Designing a small binder against a thioesterase

The binder covers an exposed strand edge, a neighbouring helix and nearby loops on its target, a 4-hydroxybenzoyl-CoA thioesterase/acyl-CoA thioester hydrolase from Gammaproteobacteria. Binding has not been measured, and every structure and outcome here is a computed prediction.

Target sequence: MSEPFSIPIRVYIEDTDAGGIVYYVNYLKYMERARTELVRALGYDKPAMPQQGLLLVVHSAEVQYRRSAILDDQLRASASIGKLGRAAITFEQKIWRGDEIICEGVVKVACVDDASRKPCALPETIYQALKAASQ

Starting binder, 70 residues: MTYQERFQRDLDILRRKIDDGGAEEFLRAARRFAEPDNPTVVILRIEPDPNSPDIDDYVVTPSVEPDPRN

Here is the predicted structure of the unmutated complex.
């Protein structure tokens, strides 16, 4: 089995505070980019745009911060599927600097109807693609 | 509202909640990030607010715990 899906991240100055370390919220943005690109790689060309009437939203997350990233660091943000439900996906994600995990998270993403804001089922094609990728 | 706009709004809400209630605790722990002998991690738990039906409302609970890999 190959390594989990990942994307490269370069830390730019807009990601950092005056002390040169990455704001904690930007690790969440790196993780979101990795999830977006995973879904794109599974065949959804514009995964950041909502399907008509449906949204993928973060329901909950637990994120562990181990080491600070700093300006100009070259990182990798990974995403793999830990749990797949009919209306939610739990991703397991890590941020690497070289061989070191500096941040990791478990992120539950829910599919919701944009109008009602209630949970709804993942479209069948994306559900099957995610299921295949999780094996 | 587009997915990107909603996602950014969720992050902005989360940022405010950390800054209001958990920022000092998180920042205190974050100063220890760079210490090479620090055996701890900073954890953020992000959950829907149980007192609100709005999916944009979150509760953020920061904590500092021993690194489970030690």

The binder's first strand pairs with the target's strand edge through backbone hydrogen bonds, while two helices supply side-chain contacts. Each variant is made from the running best, initially the starting binder, and compared with it.

What does Gln8Val/Leu44Ser do? The pair is expected to hurt. Binder Gln8, in the first helix, has no steady target contact, while Leu44, in the first strand, pairs with the backbone of target Val63 and rests against Tyr65. The variant cannot be placed reliably on the target. Losing leucine's nonpolar bulk is a plausible cause, but neither change is tested alone.

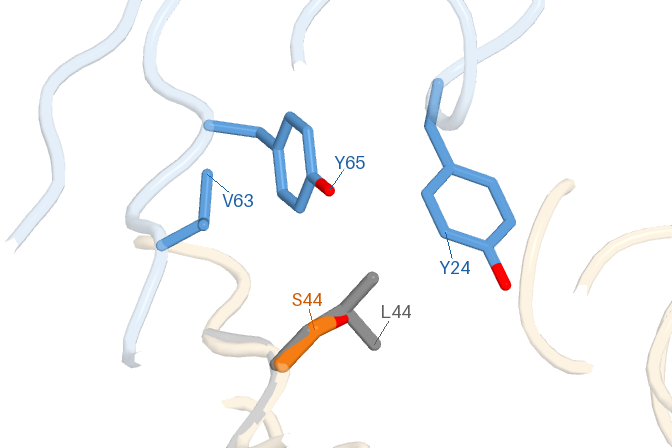
Leu44Ser near target Tyr24, Val63 and Tyr65, with the old side chain gray, the new one orange and target residues blue. Each close-up shows one of several predicted models, with close polar atoms joined by dashes; only those that persist from model to model count as bonds in the text.

How does Val42Ala fare? It is predicted to bind far better and becomes the running best. Both residues at this first-strand position touch target Tyr65 and hydrogen-bond to its backbone. Around them, binder Ala30 gains contact with Tyr65 as Phe33 leaves target residues 65 to 67. Binder Tyr3 also gains a hydrogen bond to target Glu32, and Phe7 reaches target Lys29. The smaller side chain may let the binder settle more closely.

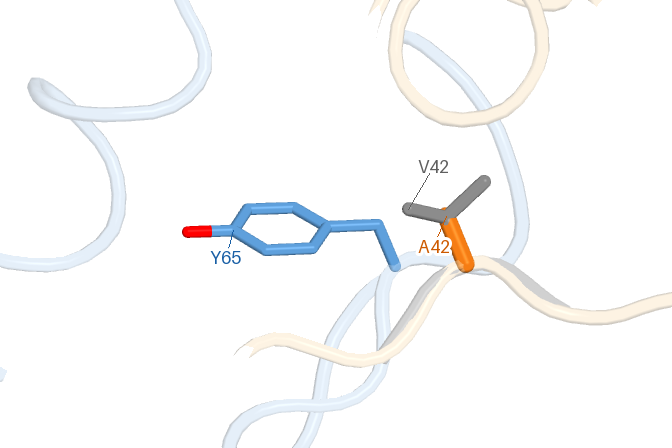
Val42Ala beside target Tyr65.

What about Ala30Tyr, in the second helix? Predicted affinity decreases. Alanine touches only target Tyr65, whereas tyrosine also reaches Ile21, Tyr24 and Tyr27 and hydrogen-bonds to the backbones of Val22 and Tyr24. However, binder Arg32 loses its backbone bond to target Ser68, and binder Phe33 and Ala42 lose packing against target Ile70 and Tyr65, respectively. Accommodating the ring seems to cost more than it gains here.

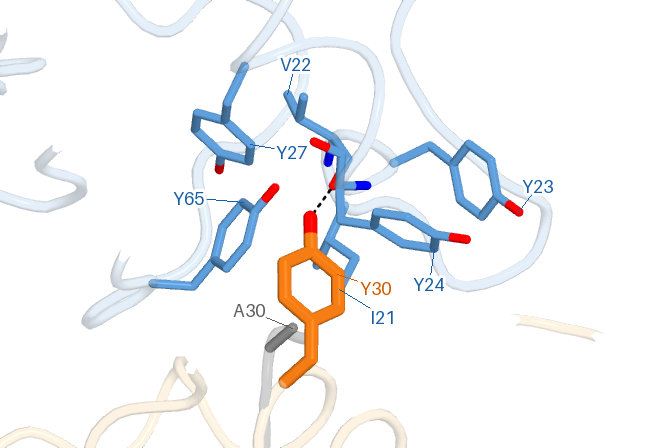
Ala30Tyr among target Ile21, Val22, Tyr24, Tyr27 and Tyr65.

What happens with Leu44His? This variant is expected to be a much weaker binder. Histidine keeps leucine's contacts with target Tyr24, Val63 and Tyr65 and adds a hydrogen bond to Tyr65. Yet the binder's second helix loses contacts with both tyrosines, along with a salt bridge from Arg31 to target Asp17. A polar ring probably fits this aromatic patch less well than leucine.

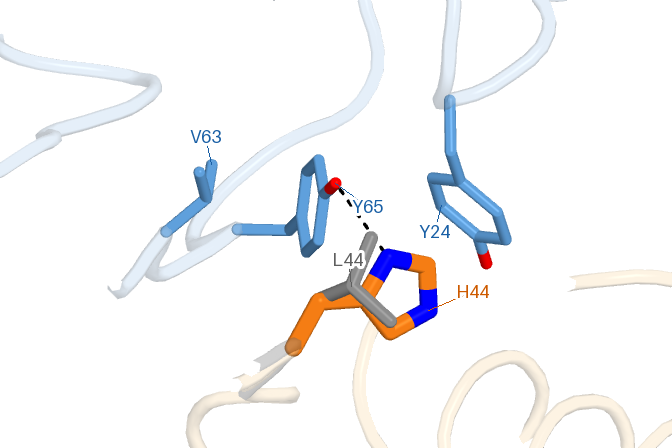
Leu44His with target Tyr24, Val63 and Tyr65.

How does Pro48Gln compare? It scores above the running best and is carried forward. Proline, in the first strand, lies against target His59, and glutamine keeps that contact while adding a backbone hydrogen bond to it. Proline has no backbone NH to donate, so replacing it likely allows the strand pairing to extend.

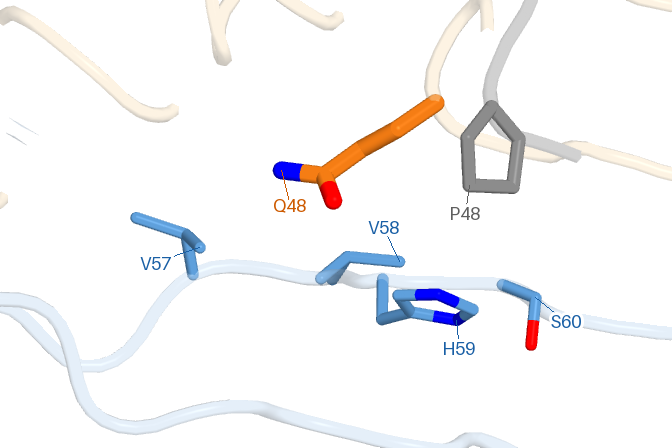
Pro48Gln alongside target Val57, Val58, His59 and Ser60.

What is the effect of Tyr58Phe, in the second strand? Predicted affinity is about the same, and tyrosine stays. It touches target Val58 and hydrogen-bonds to that residue's backbone, whereas phenylalanine, lacking the hydroxyl, only grazes Val58 and His59. That hydrogen bond appears to contribute little overall.

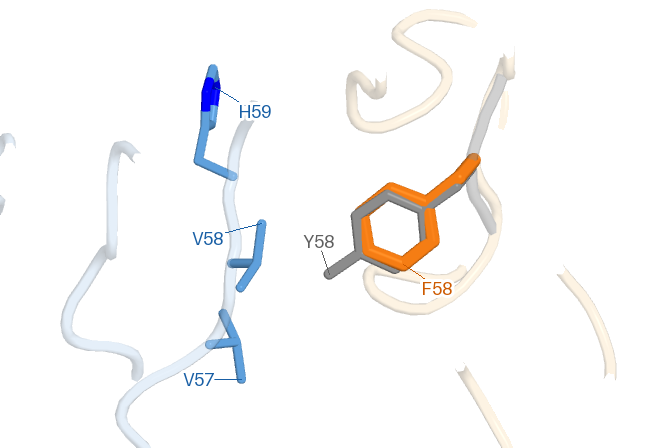
Tyr58Phe near target Val57, Val58 and His59.

Where does Leu44Tyr rank? It scores far below the running best. Leucine pairs with the backbone of target Val63, but with tyrosine no dependable bound arrangement emerges, so there are no new contacts to read. Together with the serine and histidine variants, this suggests that the site prefers a medium-sized nonpolar side chain.

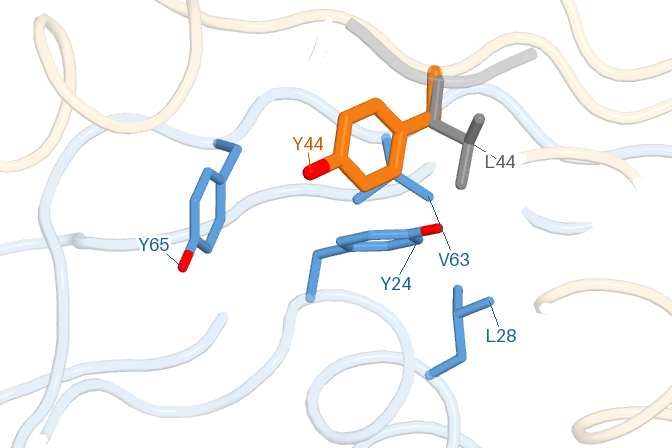
Leu44Tyr with target Tyr24, Leu28, Val63 and Tyr65.

What follows from Val41Asn, in the first strand? It is predicted to bind worse. Both side chains lie against target Gln64 and Arg66. Elsewhere, binder Asp67 loses its salt bridge to Arg66, while Phe33 gains contact with target Arg97. The lost bridge may matter, as may valine's greater preference for strands.

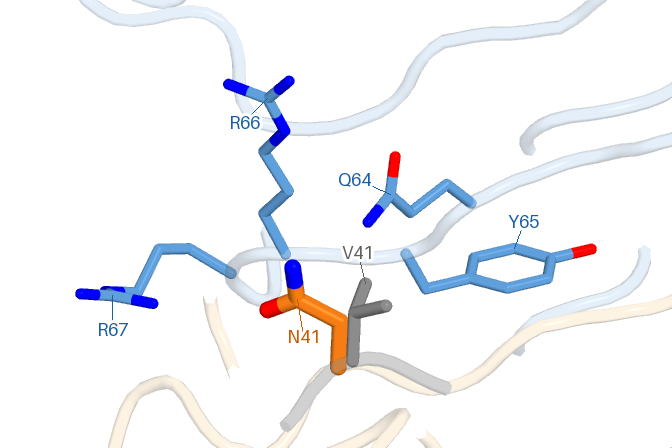
Val41Asn beside target Gln64, Tyr65, Arg66 and Arg67.

How does Ala30Tyr/Phe33Leu fare? Predicted affinity increases, and both changes join the running best. Binder Tyr30 reaches beyond target Tyr65 to Ile21 and Tyr24 and bonds to the backbones of Val22 and Tyr24. Where Phe33 touches target Ser68 and Ile70, Leu33 lies along Tyr65, Arg66 and Arg67 and forms a backbone bond with Ser68. Since Ala30Tyr alone is expected to hurt, the smaller leucine may make room for it. Phe33Leu is not tested alone, however, and Gln48 is now present too.

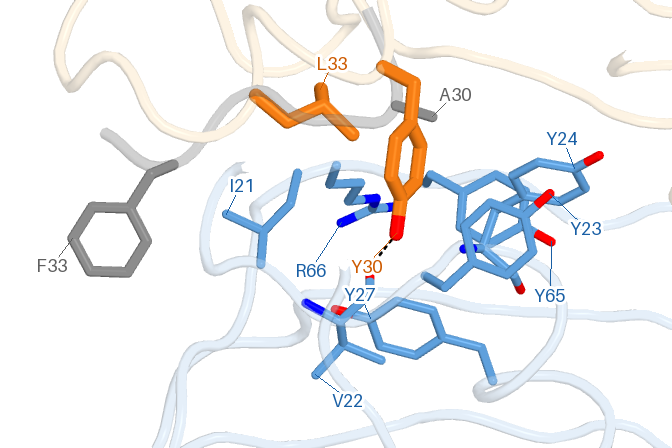
Ala30Tyr/Phe33Leu among target Ile21, Val22, Tyr24, Tyr65 and Arg66.

What does Asp10Leu do in the first helix? It is expected to help and is kept. Aspartate has no consistent partner on the target, while leucine meets Val58, a natural match for a nonpolar side chain. Along the same helix, binder Tyr3, Leu14 and Asp19 gain contacts with target Ala48, Tyr24 and Tyr23, respectively, although Leu33 loses its bond to target Ser68. The whole helix may sit better.

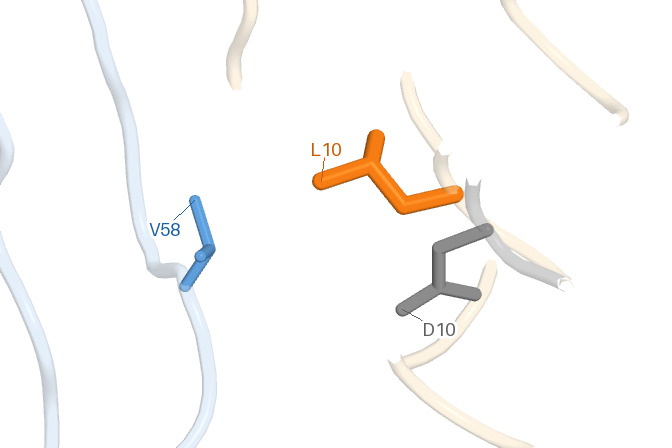
Asp10Leu next to target Val58.

What about Arg15Gly/Tyr58Phe? The pair scores about level with the running best and is not kept. Binder Arg15, in the first helix, touches target Tyr23 and Val25 but sits near the positive Lys29; glycine merely brushes Tyr24. Phe58 again gives up the bond to target Val58. Relief of charge repulsion may offset the lost packing.

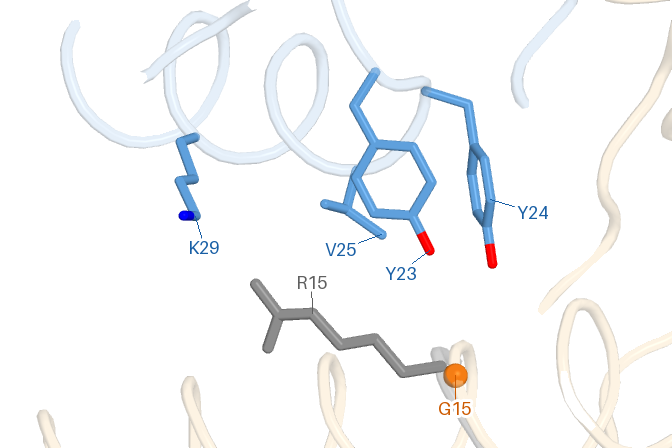
Arg15Gly near target Tyr23, Tyr24, Val25 and Lys29.

How does Ile46Thr compare? Predicted binding is essentially unchanged, so isoleucine remains. Either residue in this first-strand position touches target Ala61 and pairs with its backbone. Threonine is also branched at its beta carbon and suits strands, which may explain why its polarity is tolerated.

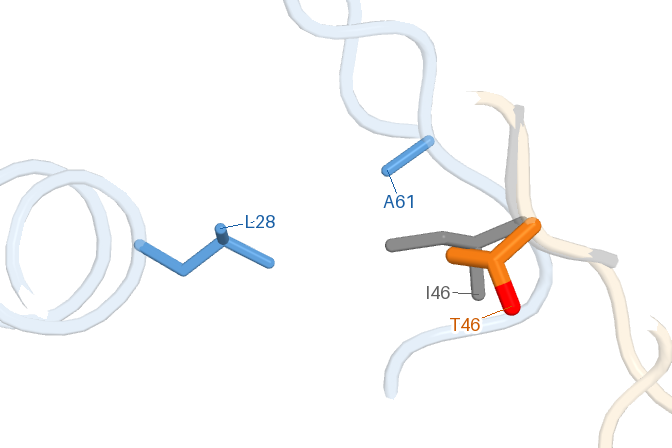
Ile46Thr with target Leu28 and Ala61.

What happens with Arg6Ile, in the first helix? It is expected neither to help nor to hurt, and is set aside. Arginine touches target Leu55 and forms a salt bridge with Asp114, but lies near the like-charged Arg117. Isoleucine exchanges all of this for a nonpolar contact with target Val57, apparently an even trade.

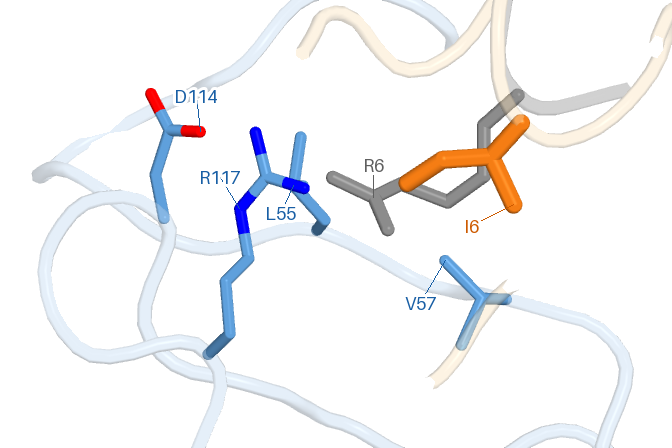
Arg6Ile among target Leu55, Val57, Asp114 and Arg117.

What is the effect of Arg15Glu? Predicted affinity holds steady, and arginine stays. Glutamate retains contact with target Tyr23 and removes the like charge near Lys29, but no longer touches Val25. Binder Arg6 also loses its bridge to target Asp114, so any electrostatic benefit may be cancelled.

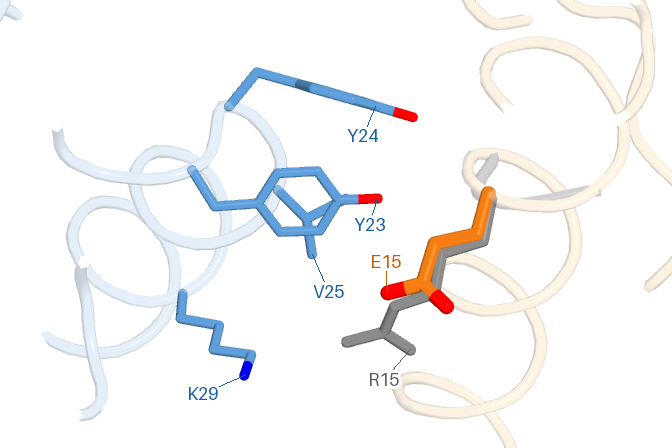
Arg15Glu near target Tyr23, Tyr24, Val25 and Lys29.

Where does Arg69Glu rank? It roughly ties with the running best, which stands. Binder Arg69, in a loop, rests against target Arg66 despite their shared charge. Glutamate hardly reaches that residue, so reversing the charge removes a likely repulsion without creating a salt bridge.

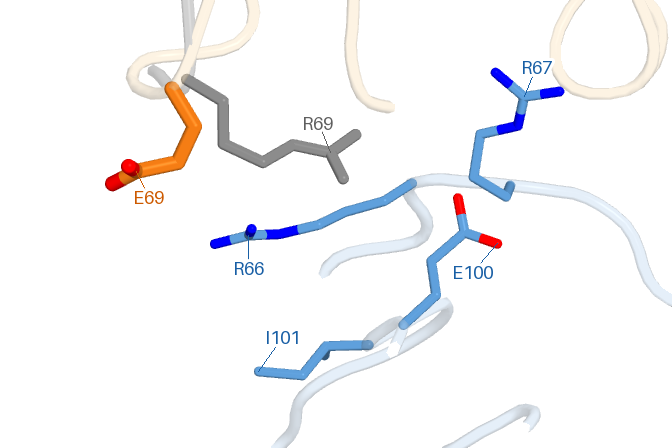
Arg69Glu with target Arg66, Arg67, Glu100 and Ile101.

What does Gln48Arg do? It is predicted to bind about equally well, and glutamine is retained. Both residues touch target His59 and form the same backbone hydrogen bond. This supports the idea that an available backbone NH matters more here than the particular side chain.

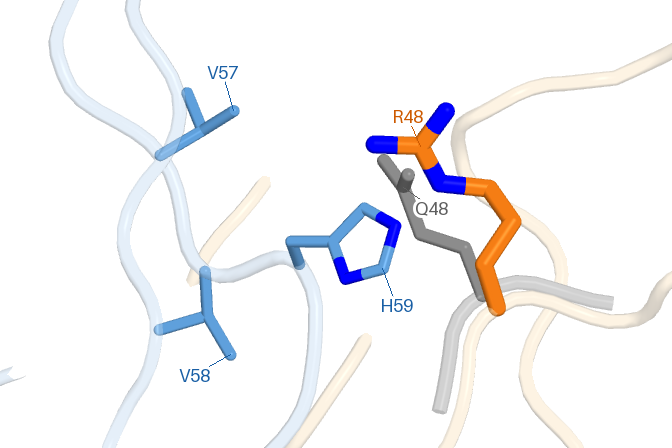
Gln48Arg alongside target Val57, Val58 and His59.

How does Glu47Gln fare? It scores much like the running best and is not adopted. Glutamate, in the first strand, only skims target His59 and Ser60, while glutamine settles against Ser60. Neither the charge nor the added contact seems to count for much.

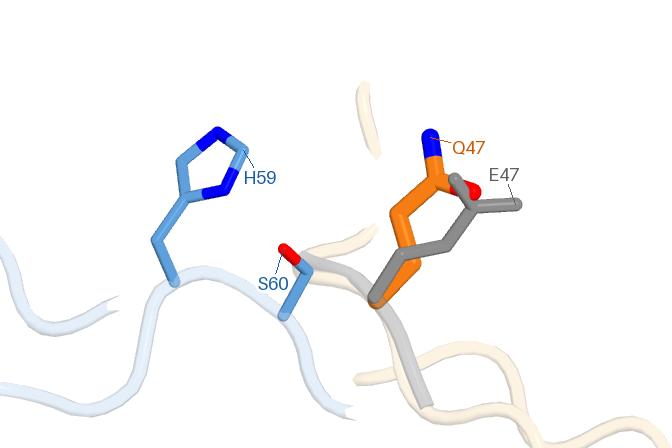
Glu47Gln beside target His59 and Ser60.

What follows from Ala42Ile/Asp56Asn? Predicted affinity decreases sharply, and neither change is kept. Ile42 retains alanine's packing and backbone bond with target Tyr65, but binder Phe26 loses contact with that tyrosine and Ile43 with target Gln64. In a binder loop, Asp56's salt bridge to target Arg117 dwindles to a faint contact with asparagine. Crowding at position 42 would fit the Val42Ala result, but the two changes cannot be separated.

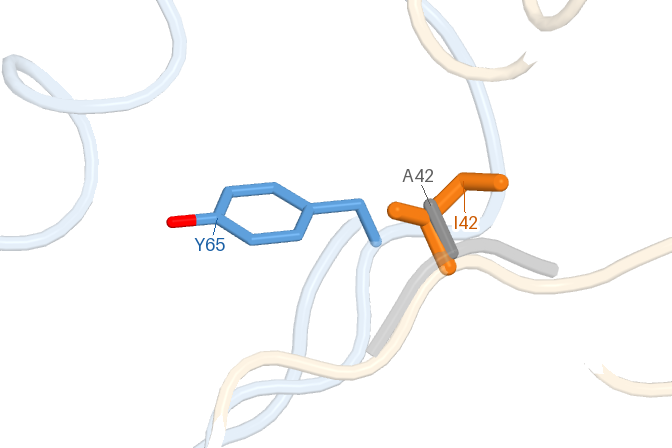
Ala42Ile beside target Tyr65.

Which design ranks best overall? It carries Asp10Leu/Ala30Tyr/Phe33Leu/Val42Ala/Pro48Gln, has a confidently modelled interface, and is expected to be a far stronger binder than the start.

Its sequence: MTYQERFQRLLDILRRKIDDGGAEEFLRAYRRLAEPDNPTVAILRIEQDPNSPDIDDYVVTPSVEPDPRN

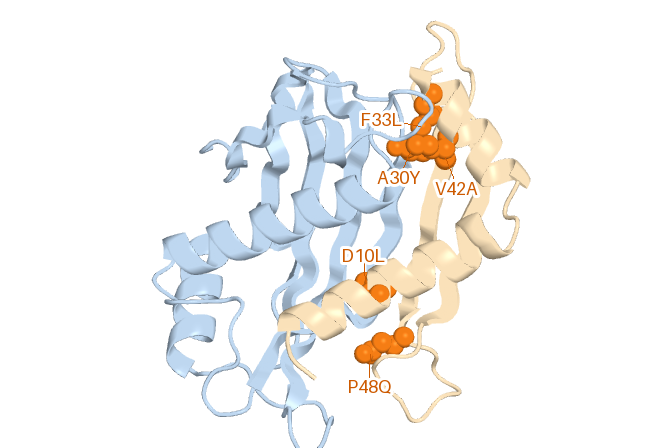
The whole final complex, with the target pale blue, the binder pale orange and side chains that differ from the start as orange spheres.

What does this target want from a binder? The predictions favor a strand whose positions 42, 44, 46 and 48 pair with the backbones of target Tyr65, Val63, Ala61 and His59. They favor a small alanine at 42, nonpolar leucine at 44 and valine over asparagine at 41. Position 46 accepts isoleucine or threonine, and 48 accepts glutamine or arginine, both of which offer a backbone NH. In the binder's helices, they favor leucine at 10 against target Val58, and tyrosine at 30 together with leucine at 33 around target Tyr24 and Tyr65.

The predictions argue against proline at binder position 48, branched bulk at 42, polar rings at 44, and Tyr30 with Phe33 left in place. Keeping Asp56 opposite target Arg117 is prudent, though its own contribution is unresolved. The charge changes tried at binder positions 6, 15, 47 and 69 leave predicted affinity about the same, suggesting that backbone pairing and well-fitted nonpolar packing deserve attention first.